# Varying an antibody against a bacterial PIN domain protein

The target is a bacterial PIN domain-containing protein: MRRDRYLFDTHALIFWSNKLSVSAEFITFFDEQDRQGTLFVSSISFWEIAFLVQKKRLDLTDVHAWKNELFHHTNLHLIDPSASDMIDSTMLPPHHQDPFDRLLITQANRNGLILVTRDLEIQKYEVARIWL

The starting binder is an antibody Fv, made of a heavy and a light variable domain: VH: QVQLVQSGAEVKKPGSSVKVSCKASGGSISYYPIHWVRQAPGQGLEWIGRINLMLNIENYNQKFKGRATITADKSTSTAYMELSSLRSEDTAVYYCARDIGIGPSPIAYWGQGTLVTVSS VL: QIQLTQSPSSLSASVGDRVTITCSASSSILVVYWYQQKPGKAPKAWIYYTNKLESGVPSRFSGSGSGTDYTLTISSLQPEDFATYYCQQNSNDLFTFGGGTKVEIK

Computed backbone of the complex, before any changes:
């Protein structure tokens, strides 16, 4: 029997890494998943973070430096979307308009990952999901 | 290795304000939350608040709301804590401390402390 | 806001003694953190997630607890363990320290 593996959405990554606006249960559980090597992040999330910085919705001096710090201090596994992931994400039912989240849903399903999200619109998709 | 270096000791009169600075070396303050904690002579640790520059969020101990203001200047990698309407019971060592961001303890790196004495 | 009450406020013990410090929360929490502070120095992170030792912390230290009741134990007290120990918790983006327990060597 395989151990459950988790994919952060972009908000979950931001809040987990800053230990902010999430419960102590959330922090404790996902810190343990990181230690066990079962916690994943998509390169799509860094694309979204870079746009949020450009739009002044996040305030980071250097997104590359922040990314390097993140991976230096964690056991996070990085996954990249394939061309098939990108194509298939456009074919999802139109419940959610954000292309970043649609790609994350597609990657979670293809890789057998549990998507970590509190976004209520994602409840309308067939994807394993959790929020503690 | 990140070091937090604080401004020097201050002597203040009751009713005035103090602004303590905390300069981070070896990294940017925008990557990690900065906490402020004080310790009165012979007393325990008291959390004042924290600032997260990435998300532009501040949290304060209710005891200090209205008197404490935490700010930062990214261009100089310096955080500030200002405490107004000072009283003698505000005499304490004021520490800035940094969350390592991602890791086990939420408050891991501490500055050397700044003594603020409030006397008439 | 959750309050943490440490007991005792101070204790004296001999080298080799087993020392136990308690931290009680005003309502249920998931984990506590412990800090060691020596006179004239800033605190150091010591135990995280209730029972996990920070790097460099001797194995004679242990932590335990759940709900509202947490403990730090030193199995065989050494002269360098003379310090004040603080528990800490954070929930709902607010941070709270206990009042501290001063450990003195007889």
């Amino acid at each position: 029997m395989r151990r459950d593996r988790y994919l952060f959405d972009t908000h979950a990554l931001i809040f987990w890494s800053n230990k902010l606006s999430v419960s102590a249960e959330f922090i404790t559980f996902f810190d343990e998943q990181d230690r066990q090597g079962t916690l994943f992040v998509s390169s799509i999330s860094f694309w979204e973070i870079a746009f949020l910085v450009q739009k002044k919705r996040l305030d980071l001096t250097d997104v590359h430096a922040w990314k390097n710090e993140l991976f230096h201090h964690t056991n996070l596994h990085l996954i990249d979307p394939s061309a098939s992931d990108m194509i298939d994400s456009t074919m999802l039912p139109p419940h959610h308009q954000d292309p970043f989240d649609r790609l994350l849903i597609t990657q979670a399903n293809r890789n057998g990952l549990i998507l970590v999200t509190r976004d209520l619109e994602i409840q309308k998709y067939e994807v394993a999901r959790i929020w503690l | 290795q990140v070091q937090l270096v604080q401004s020097g000791a201050e002597v203040k009169k009751p009713g005035s304000s103090v602004k303590v600075s905390c300069k981070a070396s070896g990294g940017s303050i925008s990557y990690y939350p900065i906490h402020w904690v004080r310790q009165a002579p012979g007393q325990g640790l008291e959390w004042i608040g924290r600032i997260n520059l990435m998300l532009n969020i501040e949290n304060y101990n209710q005891k200090f709301k209205g008197r404490a203001t935490i700010t930062a200047d990214k261009s100089t990698s310096t955080a500030y804590m200002e405490l107004s309407s000072l009283r003698s019971e505000d005499t304490a060592v004021y520490y800035c401390a940094r969350d390592i961001g991602i890791g086990p303890s939420p408050i891991a790196y501490w500055g050397q402390g700044t003594l603020v004495t409030v006397s008439s | 806001q959750i309050q943490l009450t440490q007991s005792p406020s101070s204790l004296s013990a001999s080298v080799g003694d087993r020392v136990t410090i308690t931290c009680s929360a005003s309502s249920s929490i998931l984990v506590v953190y412990w800090y060691q502070q020596k006179p004239g120095k800033a605190p150091k992170a010591w135990i995280y997630y209730t029972n996990k030792l920070e790097s460099g912390v001797p194995s004679r230290f242990s932590g335990s607890g759940s709900g509202t009741d947490y403990t730090l134990t030193i199995s065989s007290l050494q002269p360098e363990d003379f310090a004040t120990y603080y528990c800490q918790q954070n929930s709902n983006d607010l941070f709270t320290f206990g009042g501290g327990t001063k450990v003195e060597i007889k």

The site spans two stretches of the target. One runs from I14 and F15 through a loop carrying K19 and L20 into a helix with A24, E25, T28 and D31. The other includes the loop from L58 to D62 and the helix residues A65, W66, E69 and H73. The heavy chain reaches both stretches, while the light chain lies mainly along the first.

Antibody residues are marked heavy or light, and numbering is sequential along each chain. All structures and outcomes are computed rather than measured, with each effect taken from a structure prediction model's score for the interface.

Step 1. Light K52G removes a lysine in CDR-L2 that rests against target R35, placing two positive charges close together. The mutation is expected to hurt, and the starting design stays. The variant cannot be placed on the target with confidence, so no new contacts explain the result. Possibly the lysine's packing outweighs the repulsion, or glycine leaves the loop too flexible.

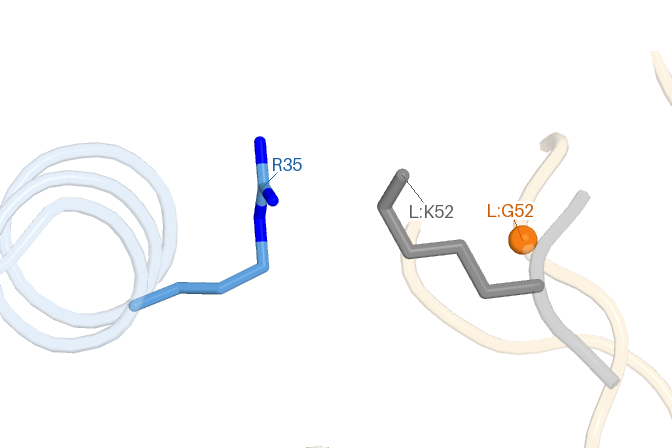
Light K52G beside target R35, with the old side chain in gray, the new residue in orange and the target in blue. Dashes in these pictures mark polar contacts in a single prediction; the discussion ignores those that don't recur across predictions.

Step 2. Heavy Y31F+N52V changes two loops. In CDR-H1, heavy Y31 lies against target L60, A65 and W66; in CDR-H2, heavy N52 touches target N18 and L20 and hydrogen bonds to N18. The pair is strongly favored by the calculation and becomes the best design so far. Heavy F31 keeps its neighbors and adds target E69, while heavy V52 keeps its packing without the hydrogen bond. Nearby, heavy S28 and S30 gain hydrogen bonds to target T61, although heavy M54 loses target I14 and light D93 loses target L20. Both mutations remove polar groups that may be costly to bury beside nonpolar residues, but neither can be credited alone.

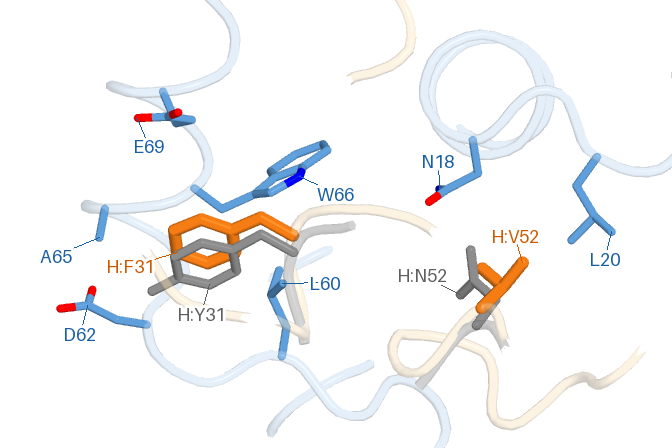
Heavy Y31F+N52V among target N18, L20, L60, A65, W66 and E69.

Step 3. Heavy L55Y + light N90G alters both chains. Heavy L55 sits among target I14, F15, L20 and L58, whereas light N90, in CDR-L3, has no consistent target partner. The combination is predicted to destabilize the complex greatly and is dropped. The antibody shifts: heavy Y55 retains only target F15 and L20, light G90 grazes target K19, and the hydrogen bonds of heavy S28 and S30 rearrange. A rigid, hydroxyl-tipped ring may fit this hydrophobic patch poorly, though the glycine could also be responsible.

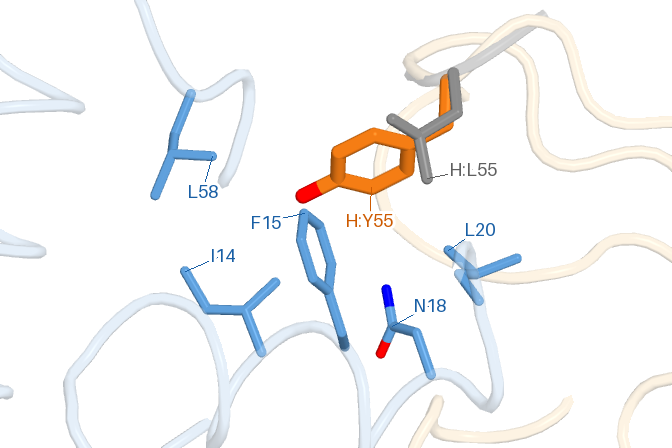
Heavy L55Y near target I14, F15, L20 and L58, with the earlier binder overlaid on the new pose.

Step 4. Heavy L55M replaces the same CDR-H2 leucine, still in contact with target I14, F15, L20 and L58. The variant is superior by the score and is carried forward. Heavy M55 touches target I14 and L20, and elsewhere heavy I102 loses target W16. The shorter set of contacts does not explain the gain. One possibility is that flexible, unbranched methionine fits the patch with less strain while remaining hydrophobic.

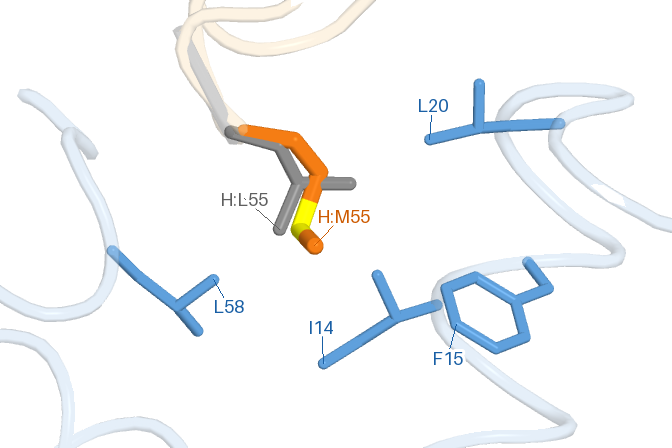
Heavy L55M with target I14, F15, L20 and L58.

Step 5. Light L30F puts an aromatic ring in CDR-L1, where leucine meets target A24, E25 and T28. It is predicted to stabilize the complex and joins the best design so far. Light F30 touches the same residues. Elsewhere heavy M55 gains target L58, while heavy I102 loses target H73 and light V31 eases away from target T28. The broader ring plausibly covers this helix face more fully.

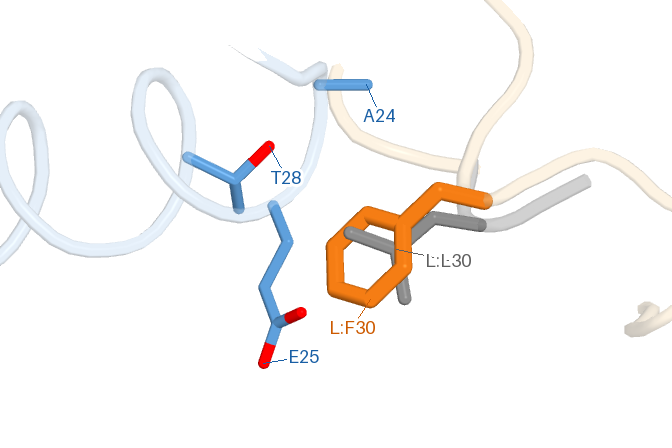
Light L30F against target A24, E25 and T28.

Step 6. Heavy R50Y+I57L changes two CDR-H2 residues: R50 hydrogen bonds to the backbone of target K19, and I57 leans on target L20. The calculation strongly disfavors the pair, so neither mutation is kept. No reliable arrangement of the complex emerges. Tyrosine may be unable to reproduce arginine's reach and hydrogen bonding, but leucine's different branching could matter too.

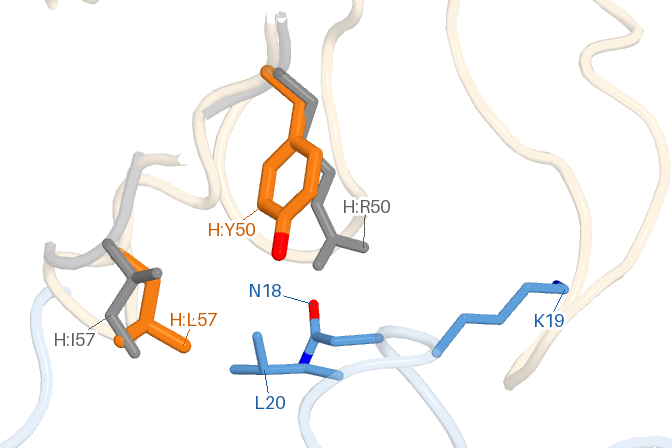
Heavy R50Y+I57L overlaid on the earlier design's pose, near target N18, K19 and L20.

Step 7. Heavy P33A replaces a CDR-H1 proline that contacts target N18. The result is inferior by the score, and proline stays. Alanine makes no lasting target contact. Heavy S28 and S30 also lose their hydrogen bonds to target T61, while heavy N56 gains one to target D59. Proline probably contributes through its own packing and by restricting the loop's backbone.

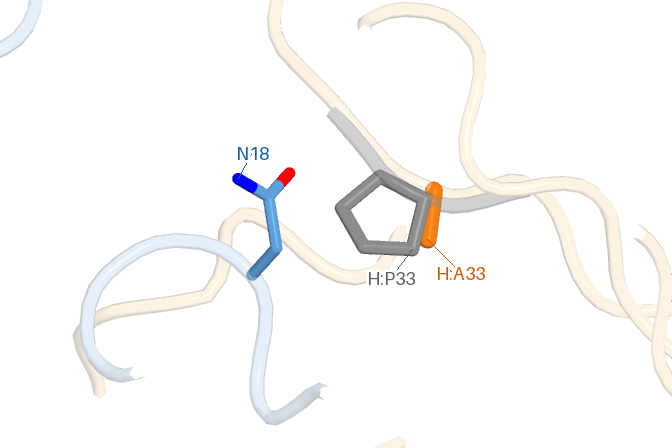
Heavy P33A next to target N18.

Step 8. Light N90L exchanges an amide for a nonpolar side chain of similar size, at a position that now brushes target A24 and I27. The mutation is expected to help and is retained. Light L90 makes only glancing contact with those residues and with target K19, so direct packing explains little. Leucine may be easier to bury here than asparagine, which needs hydrogen bond partners once water is excluded.

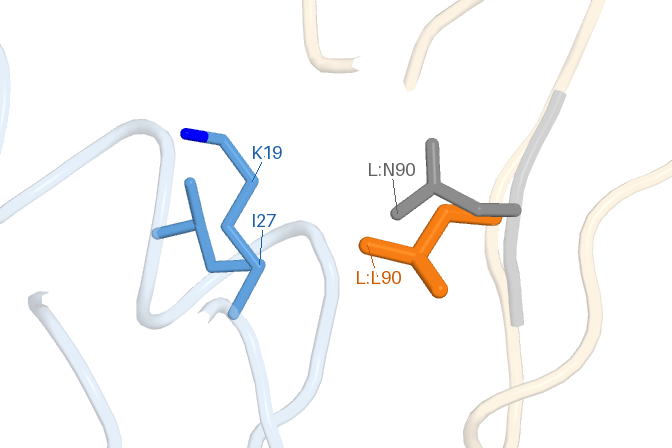
Light N90L near target K19 and I27.

Step 9. Light V31I adds a carbon to a CDR-L1 residue that just reaches target A24 and T28. The score is essentially unchanged, and valine remains. Light I31 sits more firmly against target A24, but the closer contact apparently brings no net benefit.

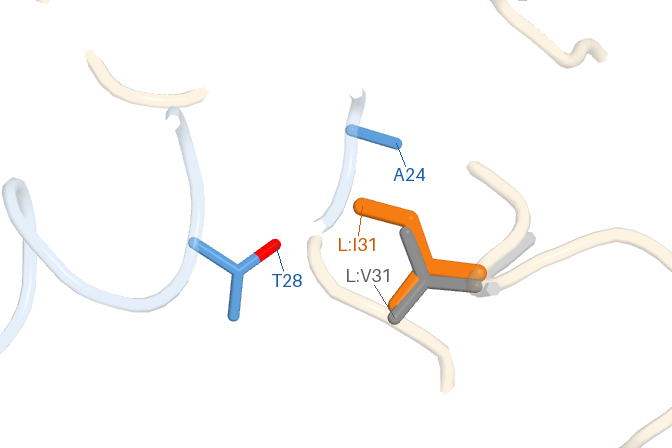
Light V31I with target A24 and T28.

Step 10. Heavy F31I + light F30H replaces two phenylalanines. Heavy F31 contacts target L60, A65, W66 and E69, and light F30 covers target A24, E25 and T28. Together the mutations are predicted to destabilize the complex, so both phenylalanines stay. Heavy I31 no longer reaches target L60, and heavy S28 loses its bond to target T61. Light H30 keeps its neighbors and adds a hydrogen bond to target T28. That bond may not repay the lost hydrophobic coverage, although the cost cannot be assigned to either mutation.

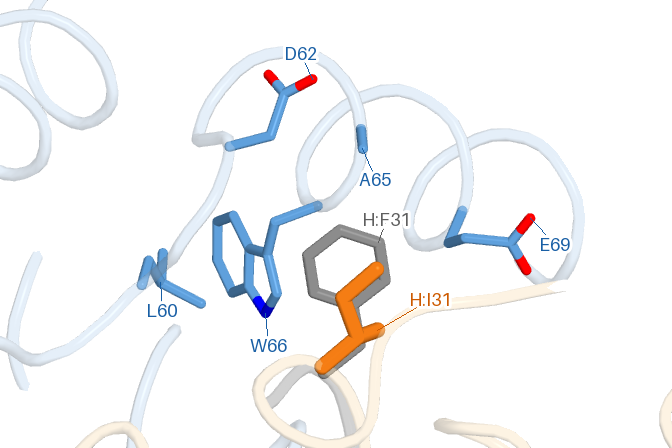
Heavy F31I among target L60, D62, A65, W66 and E69.

Step 11. Heavy Y32L removes a CDR-H1 tyrosine that touches and hydrogen bonds to target E69. The calculation shows no clear preference, and the best design so far stands. Heavy L32 only skims target S17 and N18, and heavy S28 and S30 lose their bonds to target T61. These hydrogen bonds may be worth little because water can replace them. This also suggests that losing the T61 bonds is not the main cost in step 7.

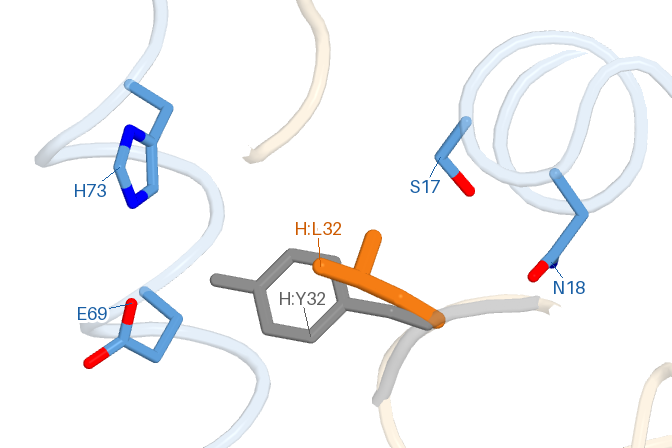
Heavy Y32L near target S17, N18, E69 and H73.

Step 12. Light F30Y adds a hydroxyl to the ring lying over target A24, E25 and T28. It is expected neither to help nor to hurt and is not adopted. Tyrosine keeps the same contacts, suggesting that the ring does the useful work and the hydroxyl is simply tolerated.

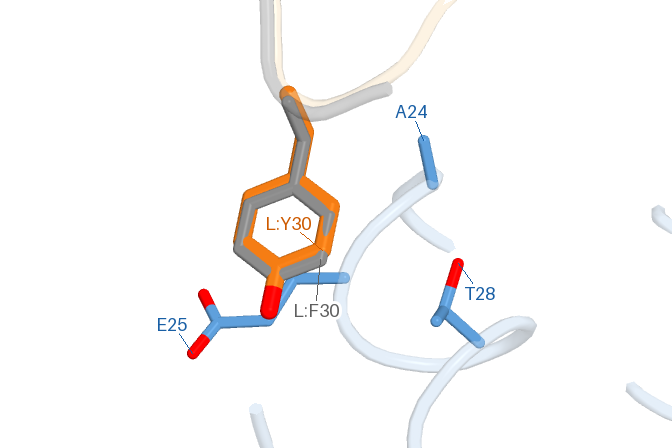
Light F30Y against target A24, E25 and T28.

Step 13. Heavy I102T places a smaller, polar residue in CDR-H3, where isoleucine meets target H73. The two designs are about level by the score, so isoleucine stays. Heavy T102 instead contacts target W16, S17 and T74. The loop may have alternative placements of similar value.

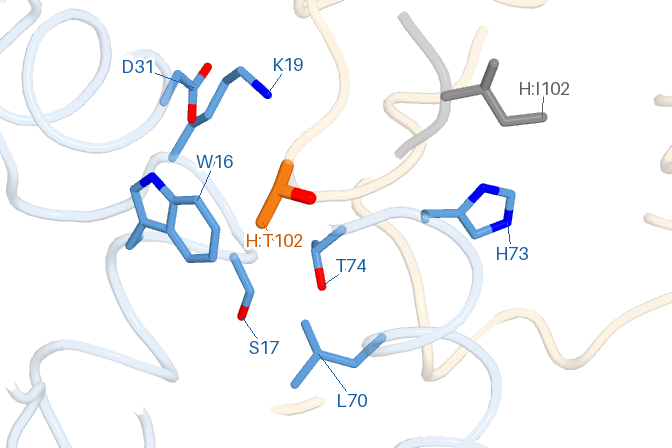
Heavy I102T near target W16, S17, H73 and T74, with the earlier binder overlaid on the new pose.

Step 14. Heavy I100N changes another CDR-H3 isoleucine, this one in faint contact with target H73. Predicted stability is about the same, and the mutation is left out. Asparagine has no persistent target partner, which fits a position that probably contributes little to the interface.

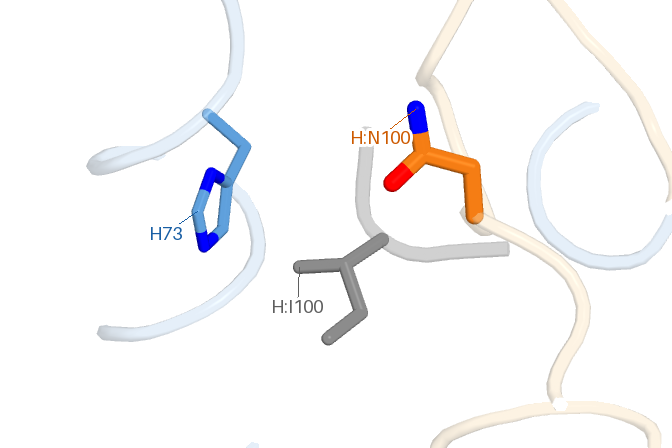
Heavy I100N beside target H73.

The best design overall carries heavy Y31F+N52V+L55M and light L30F+N90L, and its interface is modelled with confidence. It is far superior to the start by the score, and its sequence is: VH: QVQLVQSGAEVKKPGSSVKVSCKASGGSISFYPIHWVRQAPGQGLEWIGRIVLMMNIENYNQKFKGRATITADKSTSTAYMELSSLRSEDTAVYYCARDIGIGPSPIAYWGQGTLVTVSS VL: QIQLTQSPSSLSASVGDRVTITCSASSSIFVVYWYQQKPGKAPKAWIYYTNKLESGVPSRFSGSGSGTDYTLTISSLQPEDFATYYCQQLSNDLFTFGGGTKVEIK

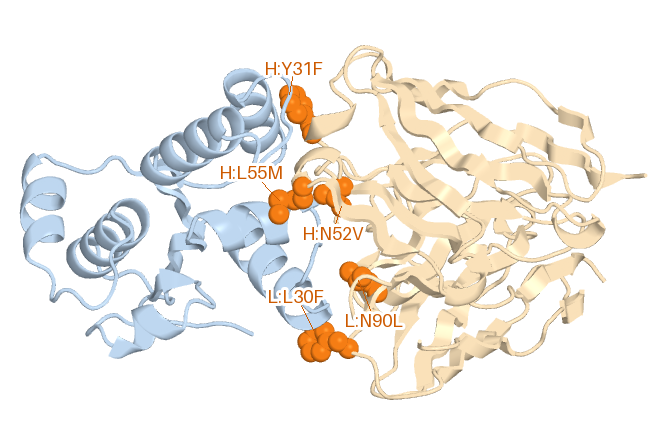
The final complex, with the target in pale blue, the antibody in pale orange and the side chains that differ from the start as orange spheres.

Against this target, the predictions favor a hydrophobic center supplied by the heavy chain. Heavy F31 covers target L60, A65 and W66, and heavy V52, favored together with it, meets target N18 and L20. Heavy M54, M55 and I57 cover the patch around target I14, L20 and L58, with methionine preferred over leucine at heavy 55. On the light chain, the predictions favor phenylalanine or tyrosine at position 30, over target A24, E25 and T28, and leucine at position 90.

Polar contacts surround this center in the model. Heavy R50 bonds to the backbone of target N18 and K19, heavy D99 and K74 form salt bridges with target K19 and D59 respectively, and light Y49 bonds to target D31, though none of these is tested alone. Heavy 32, 100 and 102 and light 31 tolerate the substitutions tried, without gain. The predictions argue against glycine at light 52 and alanine at heavy 33. They also disfavor, as pairs, heavy L55Y + light N90G, heavy R50Y+I57L, and heavy F31I + light F30H. Overall, they appear to reward well-fitted nonpolar side chains more than additional hydrogen bonds.